Client: The target is cell division protein ZapA from Bacteroidota, with this sequence: MEERSINVEVAGRAYPLTIHQAEEVNVRRAVDEINESMARFKAGFPLTDKQDLLAMAALEVTVRALNSNAARQEAEAAAALVEEIDRMLGDLRS

The starting binder is: KLKIKFDDDDDDDDDLFDAKMLALALIIYLAAESGKLSSETIEAIEKALNAKTKKEVEKAANEALDLI

Predicted complex (target, then binder):
Amino acid sequence: MEERSINVEVAGRAYPLTIHQAEEVNVRRAVDEINESMARFKAGFPLTDKQDLLAMAALEVTVRALNSNAARQEAEAAAALVEEIDRMLGDLRS
Amino acid sequence: KLKIKFDDDDDDDDDLFDAKMLALALIIYLAAESGKLSSETIEAIEKALNAKTKKEVEKAANEALDLI
């Protein structure tokens, strides 16, 4: 097993990850998607703080997974996560 | 195996929230891309979201990552 240590940047903060070499492309793509989602939300809602942007990105990724993968086999469990994230977003705004 | 590590900095509420959302988004994305989004993975993510410290988030997130 080929493990590598990389640093990825999410929301302006660097996170060290230990990954299998074969997973690096997917991990970097996931990070890119998260950052792109945050940038889209920031462009649409420029006064939104970083925590809200990150939570919005996490919600978008989760809903996307629900629409593609969870519809097949785990729809109800994934839907519960979406509702939990939505509650956490509501708590931030309170 | 994929592992995430967080800083040794203080566990304030903002840092904890950011860790939870990163772990959620990363794990869900990777699990969905690999076709391994299971009820066990989702339960591990829920554990991370309910964690009270960044260290606990890291531990639960890595448990979920071991499943994919």

Consultant: All structures and outcomes here come from computer predictions, not measurements.

Client: The first step swaps L to M at binder position 30, where the first helix rests against target N26 and V27. Which binds more strongly, the variant or the starting design?

Consultant: The starting design, by prediction. The variant has no reliable placement on the target. Branched leucine may fit this spot better than flexible methionine.

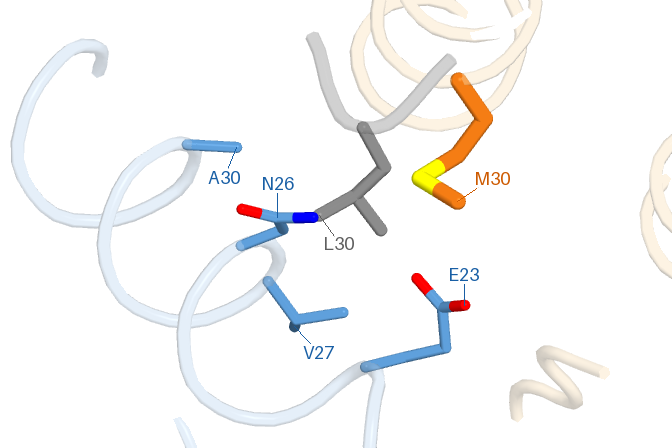
L to M at position 30 near target E23, N26, V27 and A30, with the old side chain gray, the new one orange and target residues blue. These views use one predicted model apiece and draw its polar contacts as dashes; some don't hold up in repeat predictions, and the text doesn't count them.

Client: Any benefit from S to N at position 39, in the second helix? The serine grazes target E74.

Consultant: No predicted benefit or harm. Asparagine forms hydrogen bonds to E74, while binder Y29 loses one to target R29, so the changes may cancel. The starting design remains the working design.

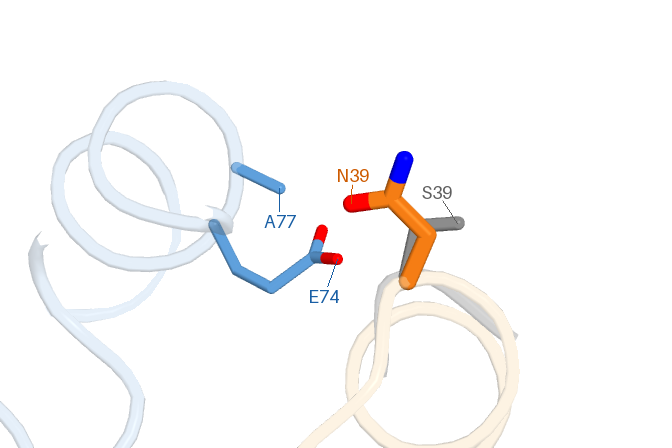
S to N at position 39, near target E74 and A77.

Client: Take K to R at position 1 with S to N at position 38, both in loops. The lysine brushes target H20, E23 and neighbors, and the serine brushes E74. Gain, loss or wash?

Consultant: A predicted wash, so neither stays. Binder R1 gains a backbone hydrogen bond to target H20, and N38 remains peripheral. Both swaps conserve charge and polarity, which may explain the similarity.

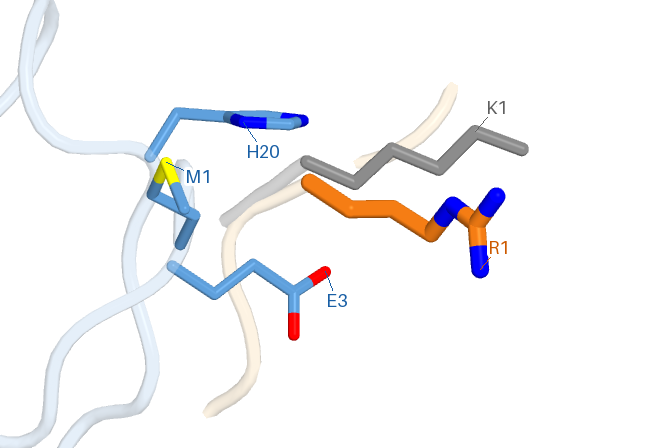
K to R at position 1, near target M1, E3 and H20.

Client: What's the outcome of D to W at position 9, a loop residue in faint contact with target R13?

Consultant: A predicted reduction in binding, with no dependable docking arrangement. So faint a contact doesn't explain that, though a bulky ring might disturb the acidic loop.

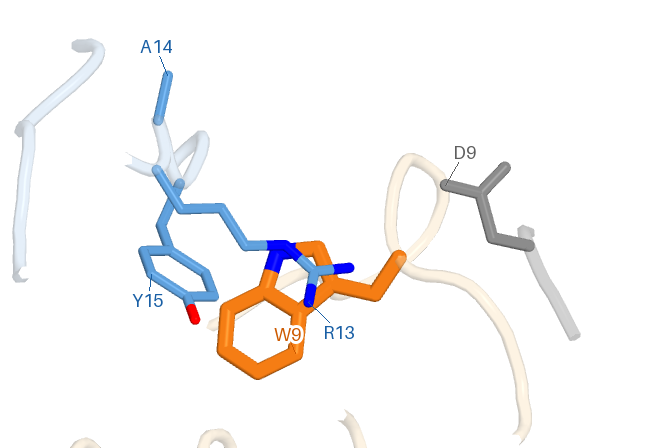
D to W at position 9, with the variant overlaid on the earlier pose, near target R13, A14 and Y15.

Client: Does binding survive L to A at position 24? This first-helix leucine lies against target A58 and I85.

Consultant: Yes, intact but unimproved in the model, so leucine stays. Alanine only skims I85, while binder K20, L30 and I42 pick up contacts that may compensate.

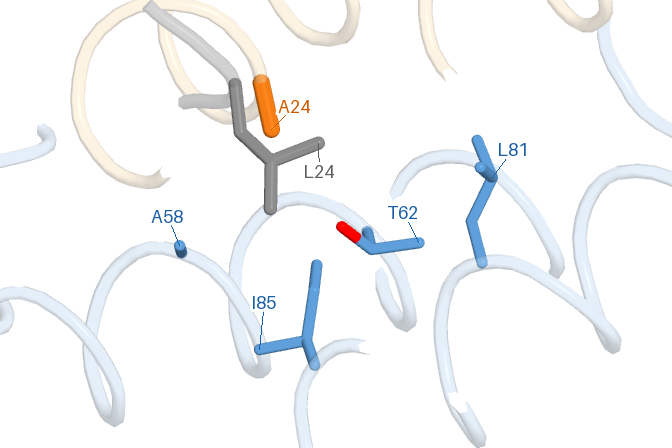
L to A at position 24, near target A58, T62, L81 and I85.

Client: Binder L2, in the strand, touches target I19 and V27. With L to I at position 2, is binding tighter?

Consultant: Yes, it is predicted to be tighter, and this becomes the working design. Isoleucine keeps both contacts and adds target E23, while binder K1 pairs its backbone with target H20. Side chains that branch next to the backbone favor strands, which probably steadies this pairing.

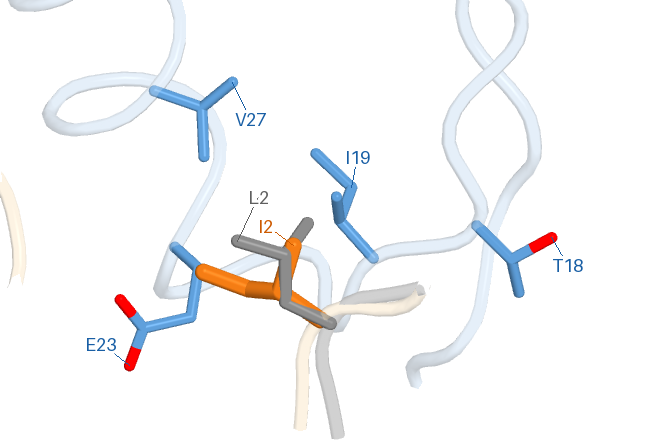
L to I at position 2, near target T18, I19, E23 and V27.

Client: Now L to I at position 22, with L to Q at position 49. In the first helix, L22 contacts target V10 and Y15; in the second, L49 contacts target L81, E84 and M88. How does that rank?

Consultant: The working design is predicted to bind more strongly, and stands. Binder I22 adds target L54, but Q49 retains only E84. Losing hydrophobic contact there could be the cost, though this step cannot separate the swaps.

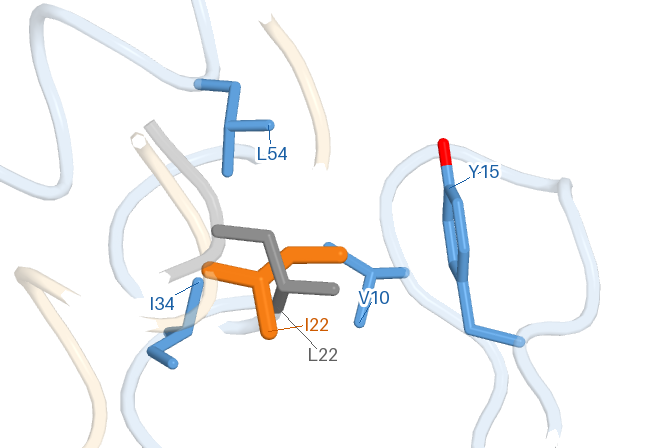
L to I at position 22, near target V10, Y15, I34 and L54.

Client: Any benefit from K to P at position 5? The lysine's backbone hydrogen-bonds to that of target P16.

Consultant: None. It's a large predicted liability, and the binder's placement becomes uncertain. Proline lacks a backbone NH and bends strands, so it likely breaks the pairing with the target.

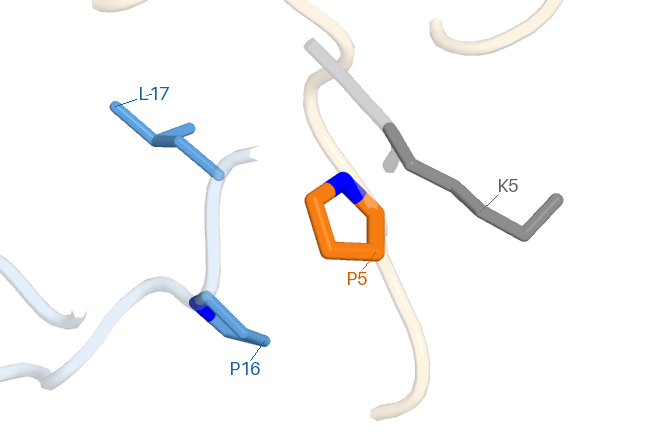
K to P at position 5, near target P16 and L17.

Client: Just past the strand, binder F6 leans on target Y15. Is F to H at position 6 a gain, loss or wash?

Consultant: A large predicted loss, with no convincing bound arrangement. Histidine's smaller, more polar ring is presumably a poor substitute against the tyrosine.

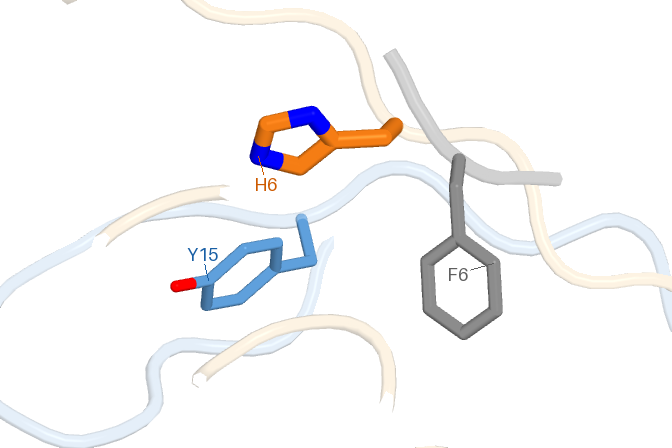
F to H at position 6, near target Y15.

Client: What comes of Y to F at position 29? This first-helix ring covers target R29, A30, E33 and V61.

Consultant: No meaningful shift in predicted binding, so tyrosine stays. Phenylalanine keeps the same contacts, suggesting that the hydroxyl contributes little.

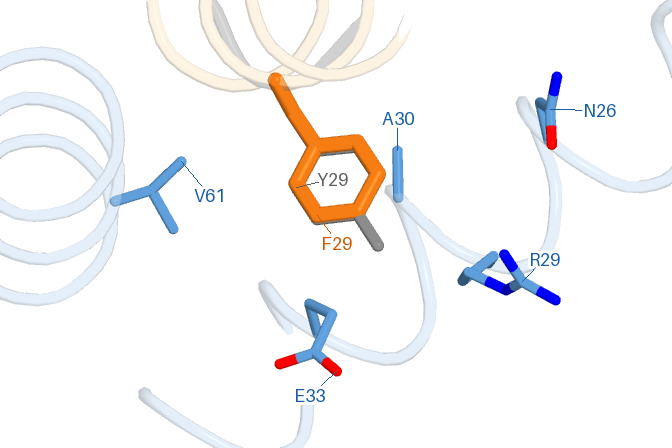
Y to F at position 29, near target N26, R29, A30, E33 and V61.

Client: Does binding survive D to E at position 15 together with L to I at position 22? In the first helix, D15 forms a salt bridge with target R13, and L22 touches target V10 and Y15.

Consultant: Yes, and it is predicted to improve, so both join the working design. Binder I22 again reaches target L54. E15 has no stable contact, but binder K54 no longer sits near the like-charged target R13. Better packing or less repulsion may help; neither swap can be credited alone.

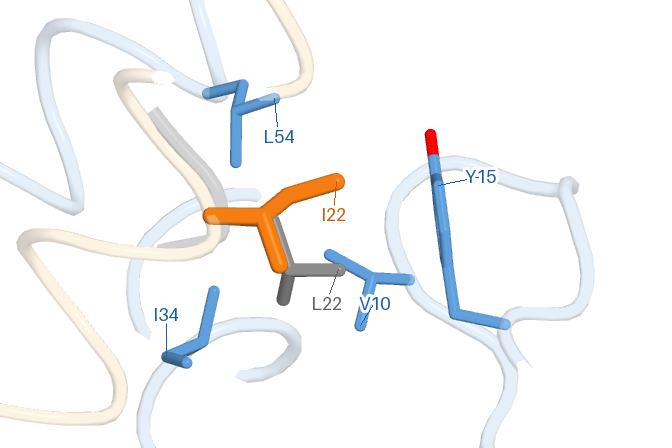
L to I at position 22, near target V10, Y15, I34 and L54.

Client: Binder A25, in the first helix, nestles against target I34 and A58. Does A to T at position 25 tighten binding?

Consultant: No, predicted binding is weaker, and alanine stays. Threonine adds target V61, but binder K54 is back near target R13. A branched, polar side chain probably suits both the helix and this snug hydrophobic spot poorly.

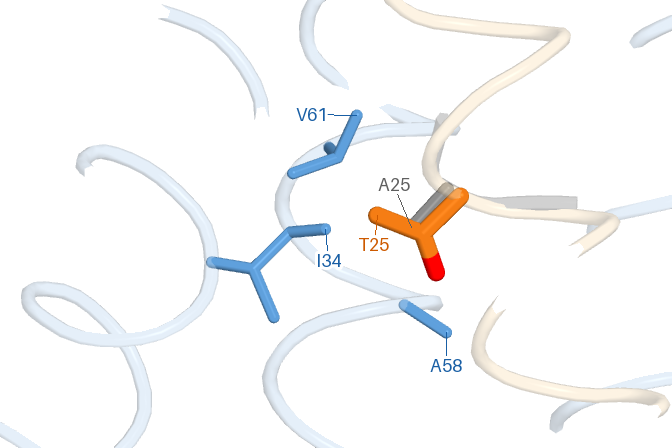
A to T at position 25, near target I34, A58 and V61.

Client: Rank L to R at position 49 against the working design, where the leucine now contacts only target E84.

Consultant: The working design is predicted to bind far more strongly. The variant finds no trustworthy position, despite the acidic partner on offer. Together with the earlier glutamine variant, this suggests a need for hydrophobicity here, perhaps partly for the binder's own fold.

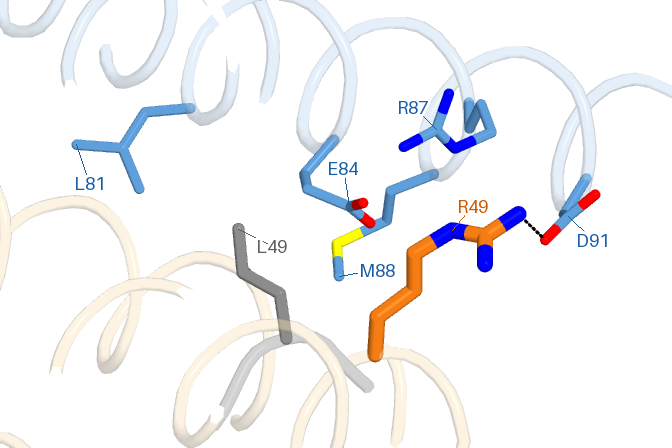
L to R at position 49, near target L81, E84, R87, M88 and D91.

Client: Any benefit from K to S at position 1, whose backbone pairs with target H20?

Consultant: Yes, a predicted benefit, and it carries forward. Serine has backbone hydrogen bonds to both target H20 and E23. A small residue may let the chain's end settle better than long lysine or arginine does.

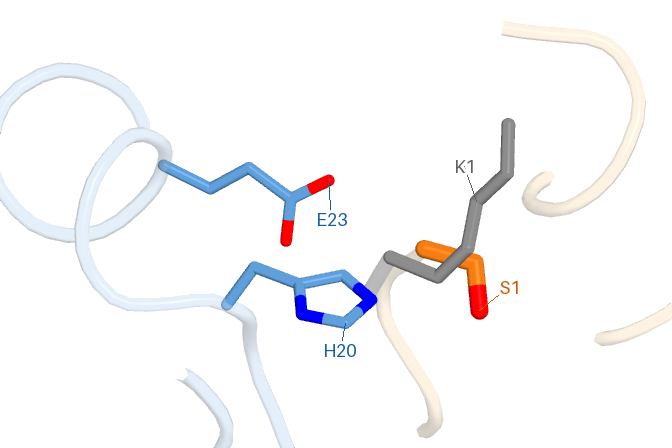
K to S at position 1, near target H20 and E23.

Client: Binder I22 sits against target V10, Y15 and L54. Is I to F at position 22 a gain, loss or wash?

Consultant: A predicted gain, making this the working design. Phenylalanine gives up L54 but reaches target V8 and L17 as well as V10 and Y15, probably covering the hydrophobic strand face more fully. Elsewhere, binder L37 gains target A65 and N69, while the second helix sheds contacts with target E74 and L81.

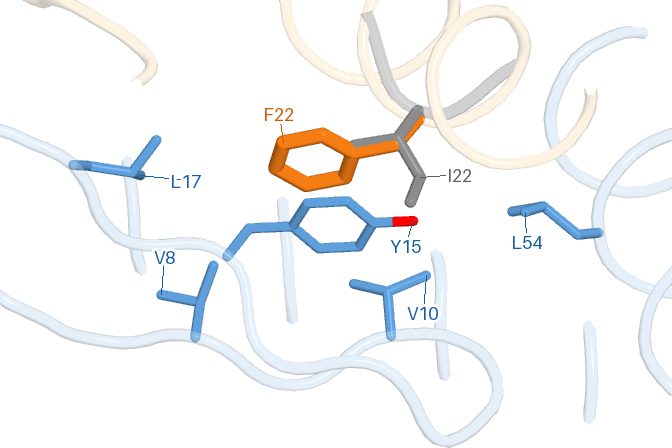
I to F at position 22, near target V8, V10, Y15, L17 and L54.

Client: What's the outcome of K to N at position 5, the strand residue bonded through its backbone to target P16?

Consultant: No meaningful shift is predicted, so lysine stays. Asparagine preserves that bond, rests against P16 and hydrogen-bonds to target T18. Set beside proline, this suggests the backbone matters more than the side chain.

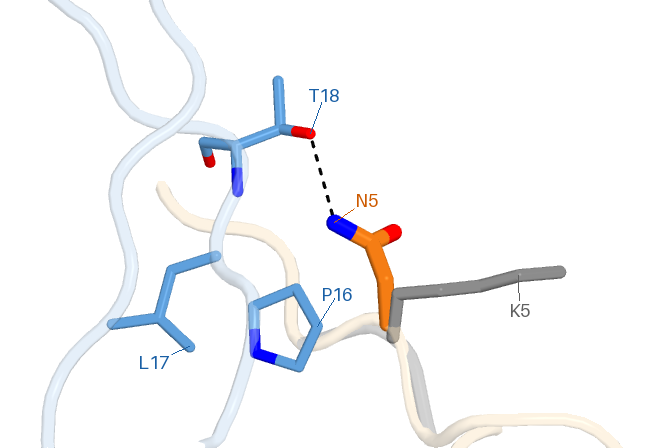
K to N at position 5, with the old binder overlaid on the new pose, near target P16, L17 and T18.

Client: Does binding survive E to K at position 46? This second-helix glutamate has no lasting target contact.

Consultant: Yes, predicted binding is essentially unchanged, and the swap isn't kept. Lysine makes no stable contact either, which probably explains why reversing the charge matters so little.

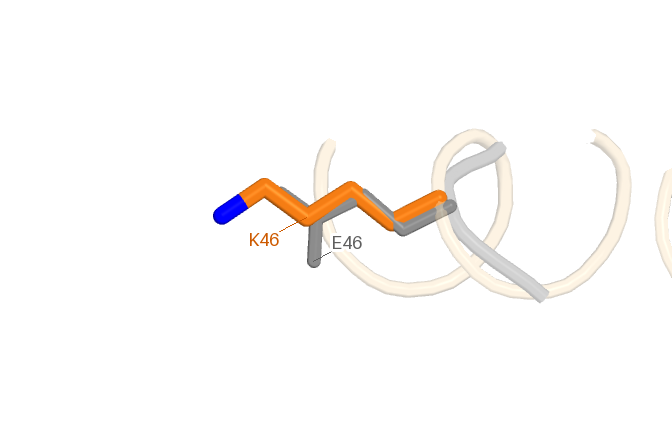
E to K at position 46, with no target residue close enough to draw.

Client: Which design is best overall?

Consultant: The one carrying S1, I2, E15 and F22. It is predicted to bind far better than the start, with a confidently modelled interface: SIKIKFDDDDDDDDELFDAKMFALALIIYLAAESGKLSSETIEAIEKALNAKTKKEVEKAANEALDLI

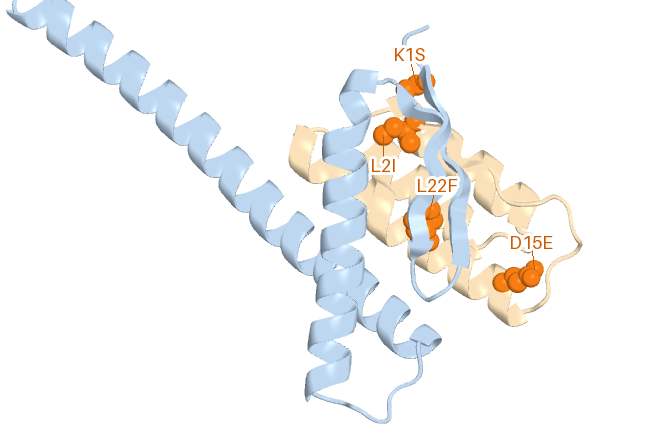
The final complex, with the target pale blue, the binder pale orange and side chains that differ from the start as orange spheres.

Client: So what does this target want from a binder?

Consultant: The predictions favor backbone pairing of binder positions 1, 3 and 5 with target H20, T18 and P16, with a small serine at 1 and isoleucine at 2. They favor phenylalanines at 6 and 22, against target Y15 and the surrounding hydrophobic strand face.

Along the first helix, they favor little alanine at 25, a ring at 29 and leucine at 30. Binder F17, M21 and I28 also line the target's helix from Q51 to T62, and in the final model acidic E15 and D18 form salt bridges with target R13, though none of these is tested alone.

Positions 24, 39 and 46 tolerate the swaps tried. The predictions argue against proline in the strand, histidine at 6, tryptophan at 9, methionine at 30, and polar or charged replacements such as threonine at 25 or arginine at 49.